# Fitting an antibody to a patch of alanines ringed by charges

Alanines offer a binder little to grip, and charged side chains are costly to pull out of water without a suitable partner. This site, on the FDX-ACB domain of the phenylalanine--tRNA ligase beta subunit from Thermobifida fusca, posed both problems: a largely helical surface with alanines set among glutamates, an aspartate and arginines.

Target sequence: STYPVATQDVALVVDASVPAAEVEAALREGAGELLESVRLFDVYTGDQVGEGRKSLAYALRLRAHDRTLTVEETNRIKDAAVAAAAERTGAVLR

Starting antibody Fv: VH: QITLKESGPTLVKPTQTLTLTCTVSGFSLTSYRVNWIRQPPGKALEWLGVIELDGYTRYNAAFMSRLTITKDNSKNQVVLTMNNMDPVDTATYYCARGSNINGGRFGDYWGQGTLVTVSS VL: DIQMTQSPSSLSASVGDRVTITCKASQDIKHFLAWYQQKPGKAPKLLIYDADTRHTGVPDRFSGSGYGTDFTFTISSLQPEDIATYFCQQYLSIPRTFGQGTKLEIK

This is the structural model for those sequences.
Amino acid sequence: STYPVATQDVALVVDASVPAAEVEAALREGAGELLESVRLFDVYTGDQVGEGRKSLAYALRLRAHDRTLTVEETNRIKDAAVAAAAERTGAVLR
Amino acid sequence: QITLKESGPTLVKPTQTLTLTCTVSGFSLTSYRVNWIRQPPGKALEWLGVIELDGYTRYNAAFMSRLTITKDNSKNQVVLTMNNMDPVDTATYYCARGSNINGGRFGDYWGQGTLVTVSS
Amino acid sequence: DIQMTQSPSSLSASVGDRVTITCKASQDIKHFLAWYQQKPGKAPKLLIYDADTRHTGVPDRFSGSGYGTDFTFTISSLQPEDIATYFCQQYLSIPRTFGQGTKLEIK
């Protein structure tokens, strides 16, 4: 694709026992076809997220093959990804 | 042309197991998820579940204990199995392709539906 | 479960009229709402997704709006072929849930 990548970062709080790969799979399922890649880039386990929980930060890279994505489109894709993660893993947007 | 078609028995006795097959054409099951939805006569649609691209399933909790959705990507088939049928399960059963736009979780193309009657 | 309540349950209108149907979610569903048309004996047909976006091939007279809990579906100029039941569906969470439908008739 010659169209630009749109990048969306999300930080999600889950139980410490939830594998990051499971959250990633849910994000991928929810974001759909326009998701080019998802990459975990930070893990935080501190007092701010509470005992027994962790914060996982993912970078979502979104691209259409036929257009430049608008900010609204990328926000809606991010929202869908977060919704799927909540359903599958109990993730809460930080 | 995108099509989905439900097939299977139209009459099932109480306590029996219902098996319905959704045969798809015009798209790949490796690229699109498929939902099962039913509509009891004169009532609202009820979402039963979905099978994702990788085979992960999500079910309506009300049916989860007796519902299984499987698929065979090479045969273009998605199968609904529902155990312990009861007369209240009488409904038209639909399979519907899940849209991939914005990760949408709605049916963009539906099969014609098949009426399943549960009666002695 | 998120309940979807439609209003009205039925309505009668003349060709050319503007028709408005509402759908209320029992909790915030953001933009995760679709509208369908279902003609008697037929499968539902997707009209609007993400609250306000027309599906491919859907005529311009069909539109949707709303965010959160209150959503509106509009037919700007009713045509004879629009006789159908219309219903909304939320897809923020599982189970996906549907409104009970609005039966639209021509006077």
């Amino acid at each position: 694709s010659t169209y630009p990548v749109a990048t969306q970062d999300v930080a999600l709080v889950v139980d410490a026992s939830v594998p990051a790969a499971e959250v990633e799979a849910a994000l991928r399922e929810g974001a759909g076809e326009l998701l080019e890649s998802v990459r975990l880039f930070d893990v935080y386990t501190g007092d701010q997220v509470g005992e027994g929980r962790k914060s996982l930060a993912y970078a979502l890279r979104l691209r259409a093959h036929d257009r430049t994505l608008t900010v609204e489109e990328t926000n809606r894709i991010k929202d869908a990804a977060v919704a799927a993660a909540a359903e599958r893993t109990g993730a809460v947007l930080r | 042309q995108i099509t989905l078609k439900e097939s299977g028995p139209t009459l099932v006795k109480p306590t029996q197991t219902l098996t319905l097959t959704c045969t798809v054409s015009g798209f790949s099951l490796t690229s699109y998820r498929v939902n099962w939805i039913r509509q009891p006569p004169g009532k609202a649609l009820e979402w039963l579940g979905v099978i994702e691209l990788d085979g992960y399933t999500r079910y309506n909790a009300a049916f989860m204990s007796r519902l299984t959705i499987t698929k065979d990507n090479s045969k273009n088939q998605v199968v609904l199995t529902m155990n312990n049928m009861d007369p209240v399960d009488t409904a038209t059963y639909y399979c519907a392709r899940g849209s991939n736009i914005n990760g949408g979780r709605f049916g963009d193309y539906w099969g014609q539906g098949t009426l399943v009657t549960v009666s002695s | 479960d998120i309940q979807m309540t439609q209003s009205p349950s039925s309505l009668s209108a003349s060709v050319g009229d503007r028709v408005t149907i509402t759908c209320k979610a029992s909790q915030d569903i953001k933009h995760f709402l679709a509208w369908y048309q279902q003609k008697p004996g037929k499968a539902p047909k997707l009209l609007i997704y993400d609250a306000d976006t027309r599906h491919t091939g859907v005529p311009d007279r069909f539109s949707g709006s709303g965010y959160g809990t209150d959503f509106t579906f509009t037919i700007s100029s009713l045509q004879p072929e629009d006789i159908a039941t219309y219903f909304c569906q939320q897809y923020l969470s599982i189970p996906r849930t549907f409104g009970q439908g609005t039966k639209l008739e021509i006077k």

Residues are numbered sequentially along each chain, not by an antibody scheme. All structures and effects came from computation, with none measured experimentally.

At the start, light-chain His31 and Phe32 in CDR-L1 lay across target Arg76, Asp79 and Ala80, while CDR-L3 met target Glu87. The heavy-chain loops reached target Glu29, Glu33, Glu87 and Arg88. Each step altered the best design so far, called the current lead.

## 1. Light-chain D52I + S93T

This pair was predicted to diminish binding. Light-chain Asp52 in CDR-L2 had formed a salt bridge with target Arg76, despite sitting near the like charge of Glu72. Isoleucine only grazed the arginine, and light-chain position 93 stayed marginal to target Glu87. The lost bridge was a likely cause, and the starting design remained the current lead.

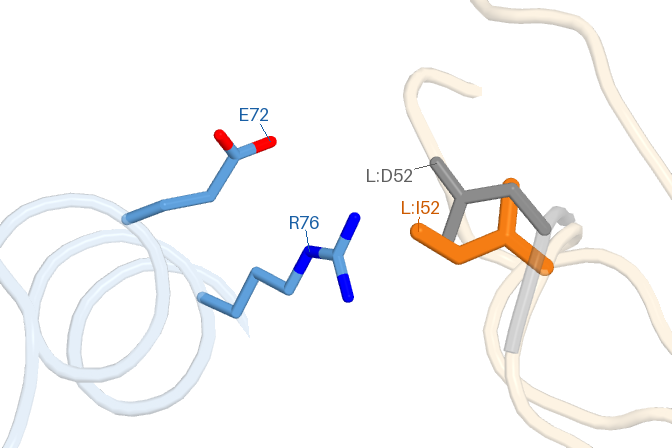
Light-chain D52I with target Glu72 and Arg76, showing the old side chain in gray, the new in orange and target residues in blue. These views use one predicted model apiece and draw its polar contacts as dashes; the description keeps to bonds found in a majority of the models.

## 2. Heavy-chain E52W + light-chain H31F

Predicted affinity increased, and this became the current lead. Heavy-chain Glu52 in CDR-H2 had pressed a negative charge against target Glu29. Tryptophan instead hydrogen-bonded to Glu29 and packed against Glu87 and Arg88, while heavy-chain Arg33 gained salt bridges to both glutamates. Light-chain Phe31 covered target Arg76 and Asp79, as histidine had. Relieving repulsion plausibly helped, though neither substitution was tested alone.

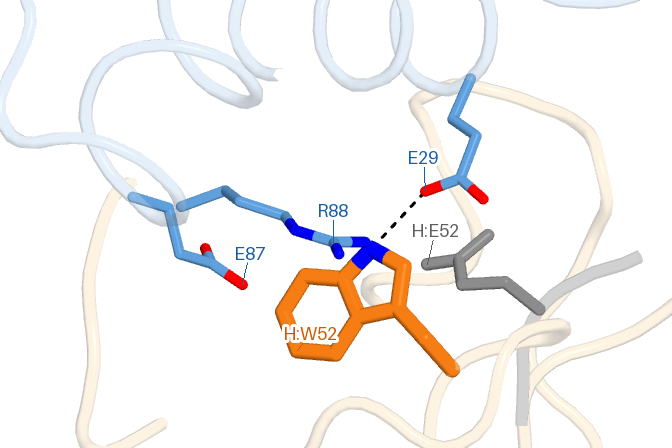
Heavy-chain E52W with target Glu29, Glu87 and Arg88.

## 3. Light-chain F31D + T53D

The predicted effect was strongly negative. Both aspartates formed salt bridges with target Arg76, which light-chain Thr53 had scarcely reached. However, the ring covering Arg76 and Asp79 was gone, and light-chain Phe32 lost target Ala83. Extra charge pairs apparently could not replace that packing.

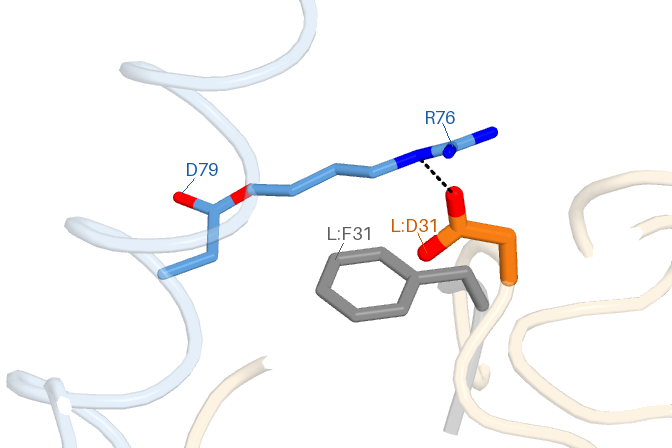
Light-chain F31D with target Arg76 and Asp79.

## 4. Heavy-chain G103F

This variant was predicted to bind more weakly. In the current lead, heavy-chain Gly103 in CDR-H3 shared a backbone-to-backbone hydrogen bond with target Glu29. Phenylalanine found no stable contact, and neighboring Asn102 came off target Ala80, suggesting that the bulk disturbed the loop's fit.

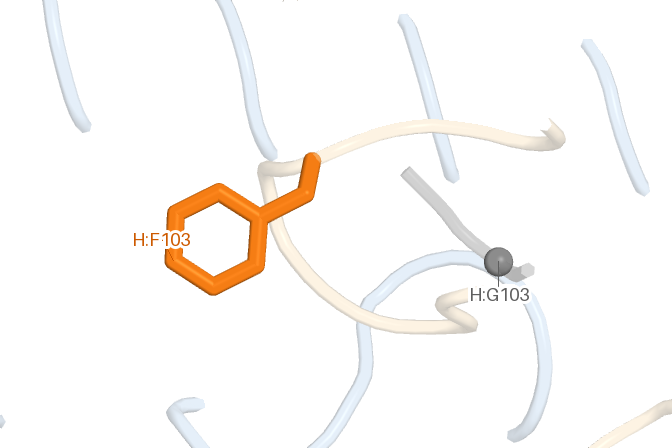
Heavy-chain G103F, with the old binder laid onto the new pose and no target residue near enough to draw.

## 5. Heavy-chain G103M + light-chain D50Y

Together these were predicted to be severely damaging. Heavy-chain Gly103 and light-chain Asp50 had made hydrogen bonds involving backbone atoms with target Glu29 and Arg76, respectively. The variant could not be placed reliably on the target, so no new contacts could explain the loss.

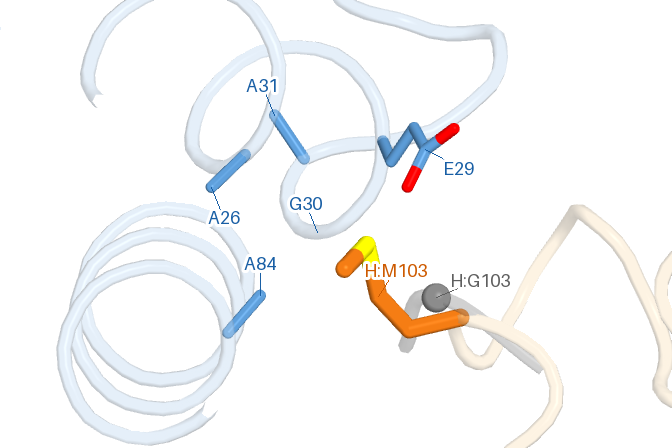
Heavy-chain G103M laid onto the earlier design's pose, with target Ala26, Glu29, Gly30, Ala31 and Ala84.

## 6. Light-chain D52M

Predicted affinity decreased. Methionine rested against target Arg76 but could not reproduce the aspartate's salt bridge. No other contacts changed, which strengthened the inference from step 1 that negative charge mattered at this position.

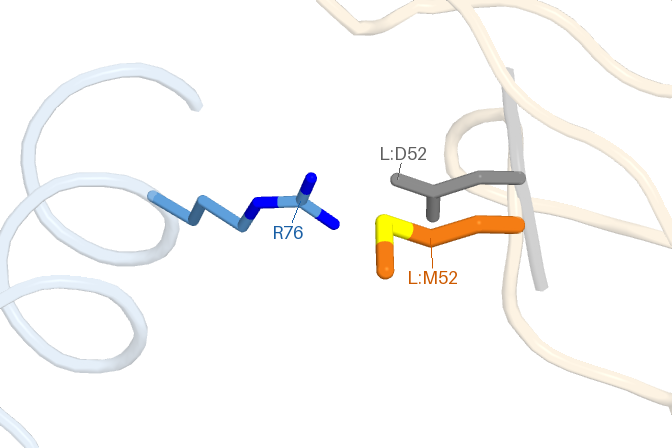
Light-chain D52M with target Arg76.

## 7. Heavy-chain W52L + L53P

The pair was predicted to be tolerated, without displacing the current lead. Heavy-chain Leu52 packed against target Glu29, giving up tryptophan's hydrogen bond and its reach to Glu87 and Arg88. Proline lost a glancing contact with Glu29, and the heavy-chain Gly103 hydrogen bond also disappeared. Avoiding an acid at position 52 may have mattered more than having tryptophan specifically.

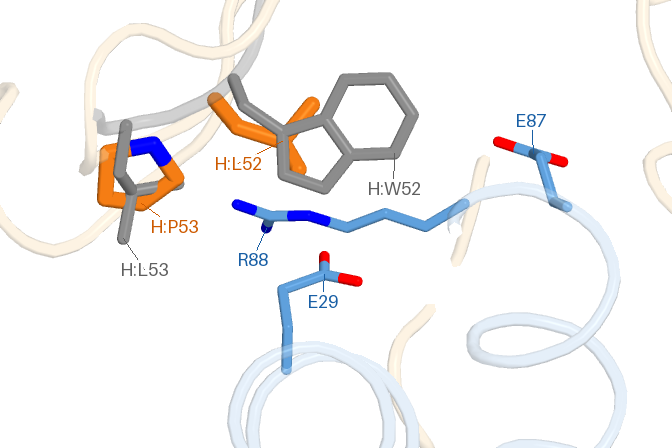
Heavy-chain W52L + L53P with target Glu29, Glu87 and Arg88.

## 8. Light-chain F31L

This substitution was predicted to diminish binding sharply. Leucine still lay against target Arg76 but no longer covered Asp79. Light-chain Asp50 also lost its hydrogen bond to Arg76, and heavy-chain Arg33 its bridge to target Glu87. Hydrophobicity alone seemed insufficient where a flat ring had spanned two side chains.

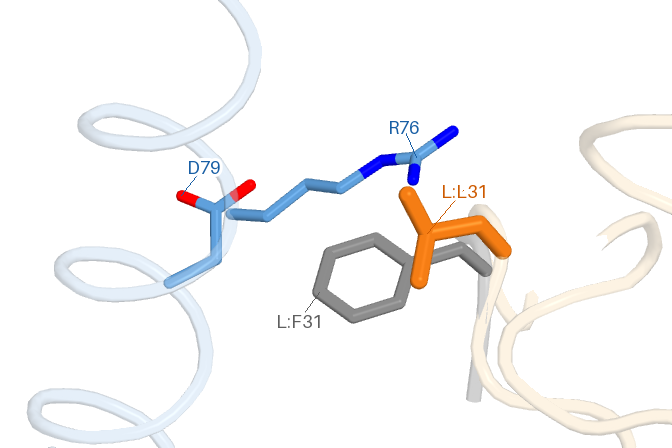
Light-chain F31L with target Arg76 and Asp79.

## 9. Heavy-chain R33Y

Predicted affinity was essentially unchanged, and arginine stayed. Heavy-chain Arg33 in CDR-H1 had bridged target Glu29 and Glu87, whereas tyrosine merely brushed Glu29. Those salt bridges may have returned little more than the cost of stripping water from their charges.

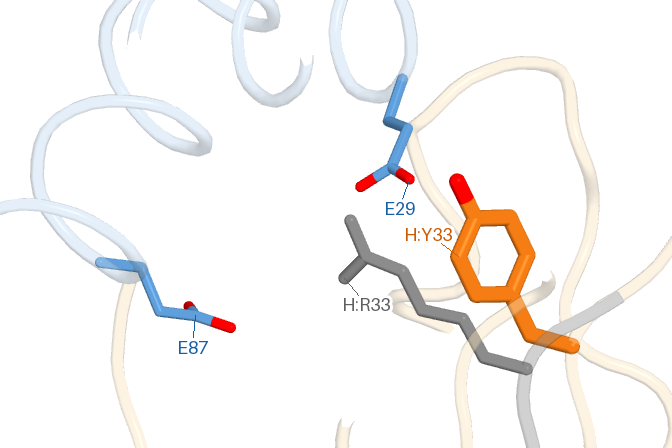
Heavy-chain R33Y with target Glu29 and Glu87.

## 10. Heavy-chain R33H + light-chain F32W

The predicted effect was negative. Histidine replaced the arginine's bridges with a hydrogen bond to target Glu29. Tryptophan kept phenylalanine's contacts with target Asp79 and Ala80 but missed Ala83, while light-chain Phe31 lost Asp79. Since heavy-chain position 33 had accepted tyrosine, the larger ring was the likelier cause, though it was not isolated.

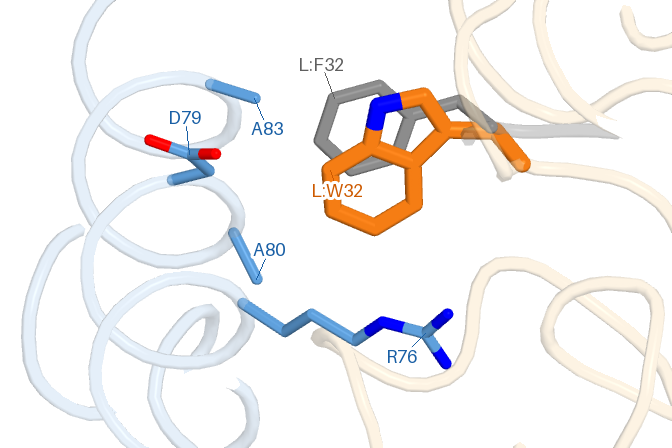
Light-chain F32W with target Arg76, Asp79, Ala80 and Ala83.

## 11. Light-chain T53L

Leucine was predicted to be tolerated and was not carried forward. Like threonine, it only skimmed target Arg76, so this CDR-L2 position probably lay too far out for added hydrophobic surface to count.

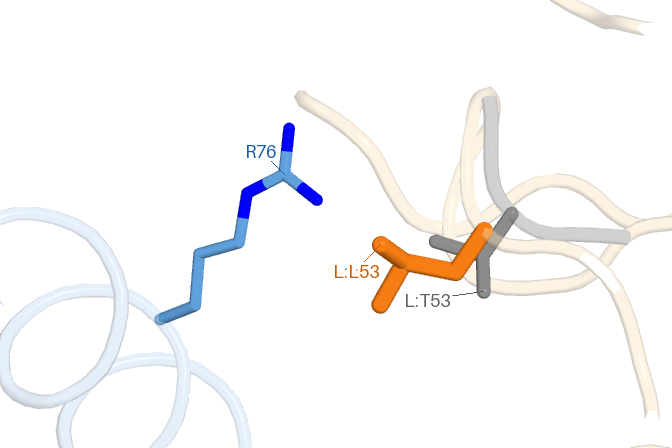
Light-chain T53L with target Arg76.

## 12. Light-chain F31E + D50Y

This design was predicted to bind far more weakly. Glutamate removed the ring's packing and placed a negative charge beside target Asp79. Tyrosine leaned on target Arg76 without the earlier hydrogen bond, and light-chain Phe32 lost target Ala80. Repulsion and poorer packing probably compounded each other.

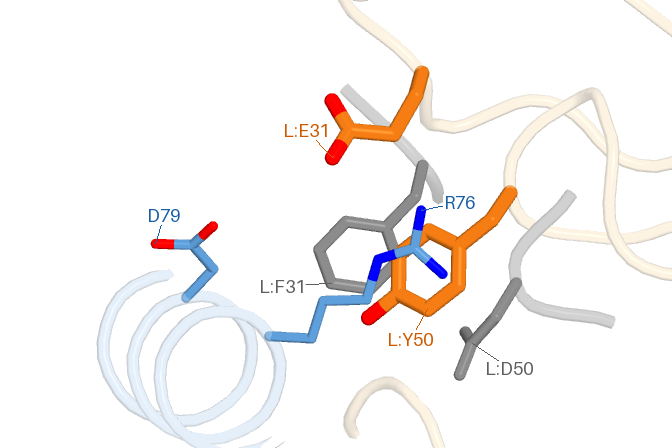
Light-chain F31E + D50Y with target Arg76 and Asp79.

## 13. Light-chain F32L

The substitution was predicted to be damaging. Phenylalanine had covered target Asp79, Ala80 and Ala83, but leucine hardly reached even Ala83. Because alanines protrude so little, the antibody likely had to supply the contact surface itself.

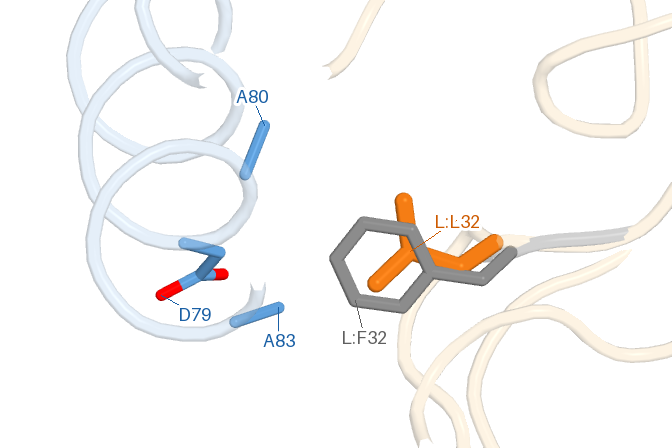
Light-chain F32L with target Asp79, Ala80 and Ala83.

## 14. Heavy-chain R105V + light-chain F31Y

Predicted affinity fell. Heavy-chain position 105 made only faint contacts before and after. Light-chain Tyr31 gained a hydrogen bond to target Asp79 but stopped packing against Arg76, which also lost its bond with light-chain Asp50. The hydroxyl may have drawn the ring aside, although the valine could have contributed too.

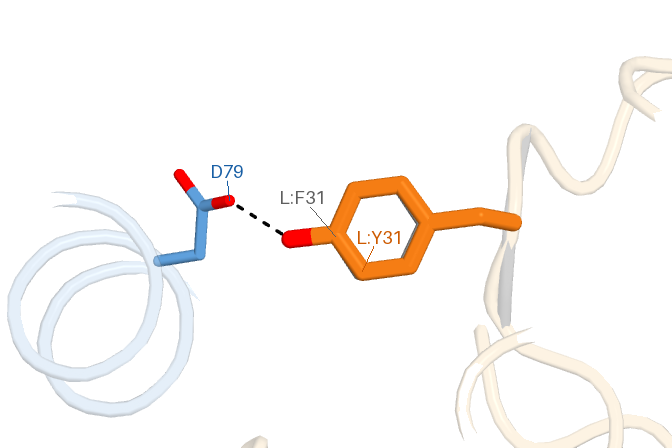
Light-chain F31Y with target Asp79, the old binder laid onto the new pose.

## 15. Heavy-chain I101K + light-chain R96Y

This pair was predicted to be advantageous, and both joined the current lead. Light-chain Arg96 in CDR-L3 had formed a salt bridge with target Glu87, whereas tyrosine both hydrogen-bonded to it and packed against it. Heavy-chain Ile101 had lacked a stable contact, and lysine brought a positive charge just within reach of target Glu33. Either change could have supplied the gain.

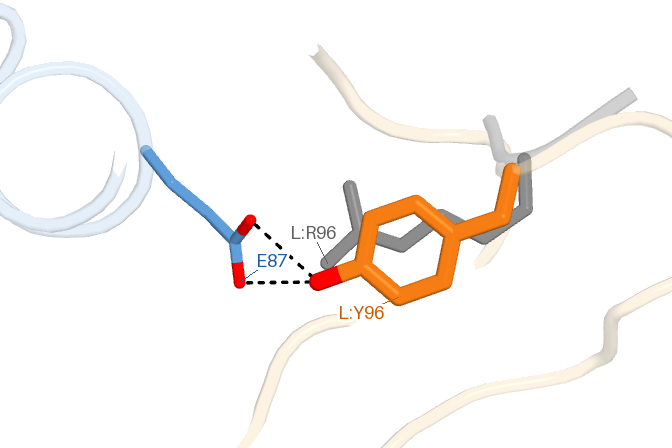
Light-chain R96Y with target Glu87.

## 16. Light-chain I94L

Leucine was predicted to boost binding and was kept. Both isomers packed against target Glu87, so the local contact did not explain the gain. Elsewhere, heavy-chain Trp52 traded some packing for a hydrogen bond to target Glu29, heavy-chain Gly103 regained its backbone bond, and heavy-chain Arg105 settled against Glu87. The different branching may have let the interface reseat.

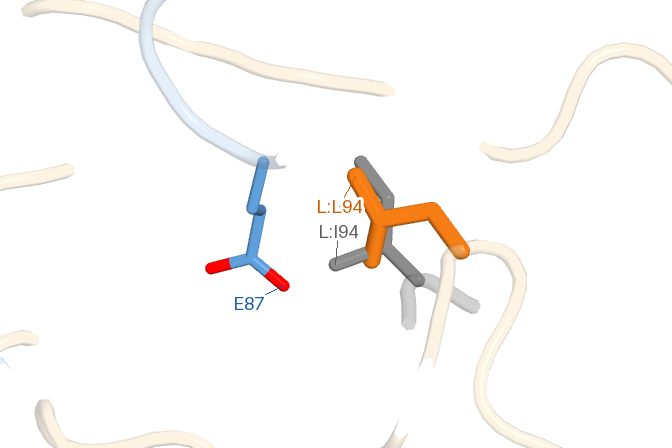
Light-chain I94L with target Glu87.

## 17. Heavy-chain G103V

The predicted effect was negative. Valine packed against target Glu29, Gly30 and Ala84, but glycine's backbone hydrogen bond vanished. So did a salt bridge that heavy-chain Lys101 had by then formed with target Glu33. As in step 4, a side chain here seemed to disturb the loop.

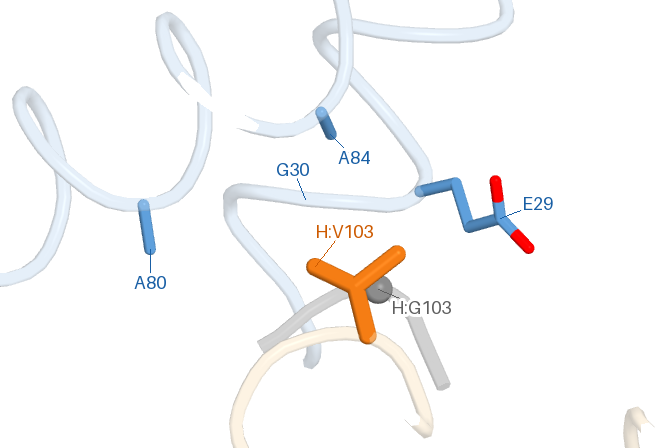
Heavy-chain G103V with target Glu29, Gly30, Ala80 and Ala84.

## 18. Heavy-chain N102D + light-chain F32V

Predicted affinity decreased steeply. Both original residues had rested on target Ala80, with phenylalanine also covering Asp79 and Ala83. No reliable binding arrangement emerged for the variant, so losing the ring and adding charge beside an alanine remained only possible explanations.

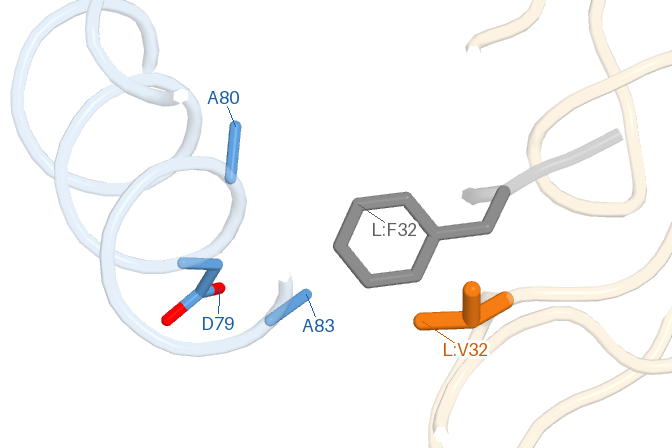
Light-chain F32V with target Asp79, Ala80 and Ala83.

## What this target wants from a binder

The best design, from step 16, carried heavy-chain E52W + I101K and light-chain H31F + I94L + R96Y. It had a confidently modeled interface and was predicted to bind far more tightly than the start.

Final sequence: VH: QITLKESGPTLVKPTQTLTLTCTVSGFSLTSYRVNWIRQPPGKALEWLGVIWLDGYTRYNAAFMSRLTITKDNSKNQVVLTMNNMDPVDTATYYCARGSNKNGGRFGDYWGQGTLVTVSS VL: DIQMTQSPSSLSASVGDRVTITCKASQDIKFFLAWYQQKPGKAPKLLIYDADTRHTGVPDRFSGSGYGTDFTFTISSLQPEDIATYFCQQYLSLPYTFGQGTKLEIK

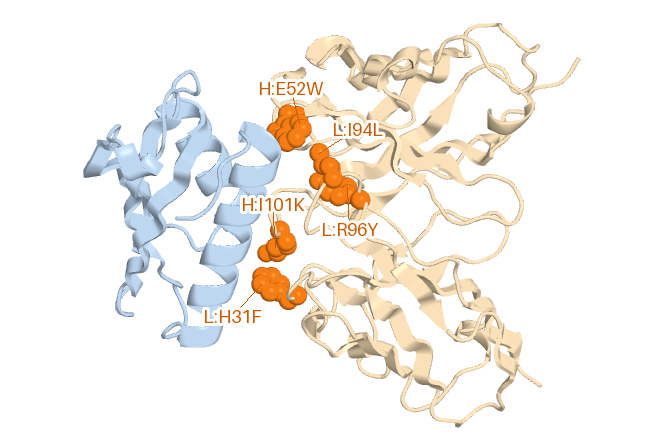
The final complex, with the target in pale blue, the binder in pale orange and side chains that differ from the start as orange spheres.

The predictions favored phenylalanines at light-chain positions 31 and 32, spanning target Arg76, Asp79, Ala80 and Ala83. Leucine fell short at both, as did paired substitutions that replaced them with tyrosine or tryptophan. Beside these rings, light-chain Asp52 was preferred as the charge partner for Arg76.

Around the target's glutamates, the favored design combined packing with hydrogen bonds: uncharged heavy-chain Trp52 beside Glu29, and light-chain Leu94 and Tyr96 against Glu87. Heavy-chain Lys101 paired with target Glu33, and heavy-chain position 103 fared best as glycine. Heavy-chain position 33 and light-chain position 53 allowed some latitude.

Above all, the predictions argued against acids at light-chain position 31, added bulk at heavy-chain position 103, and trading a well-seated ring for extra salt bridges.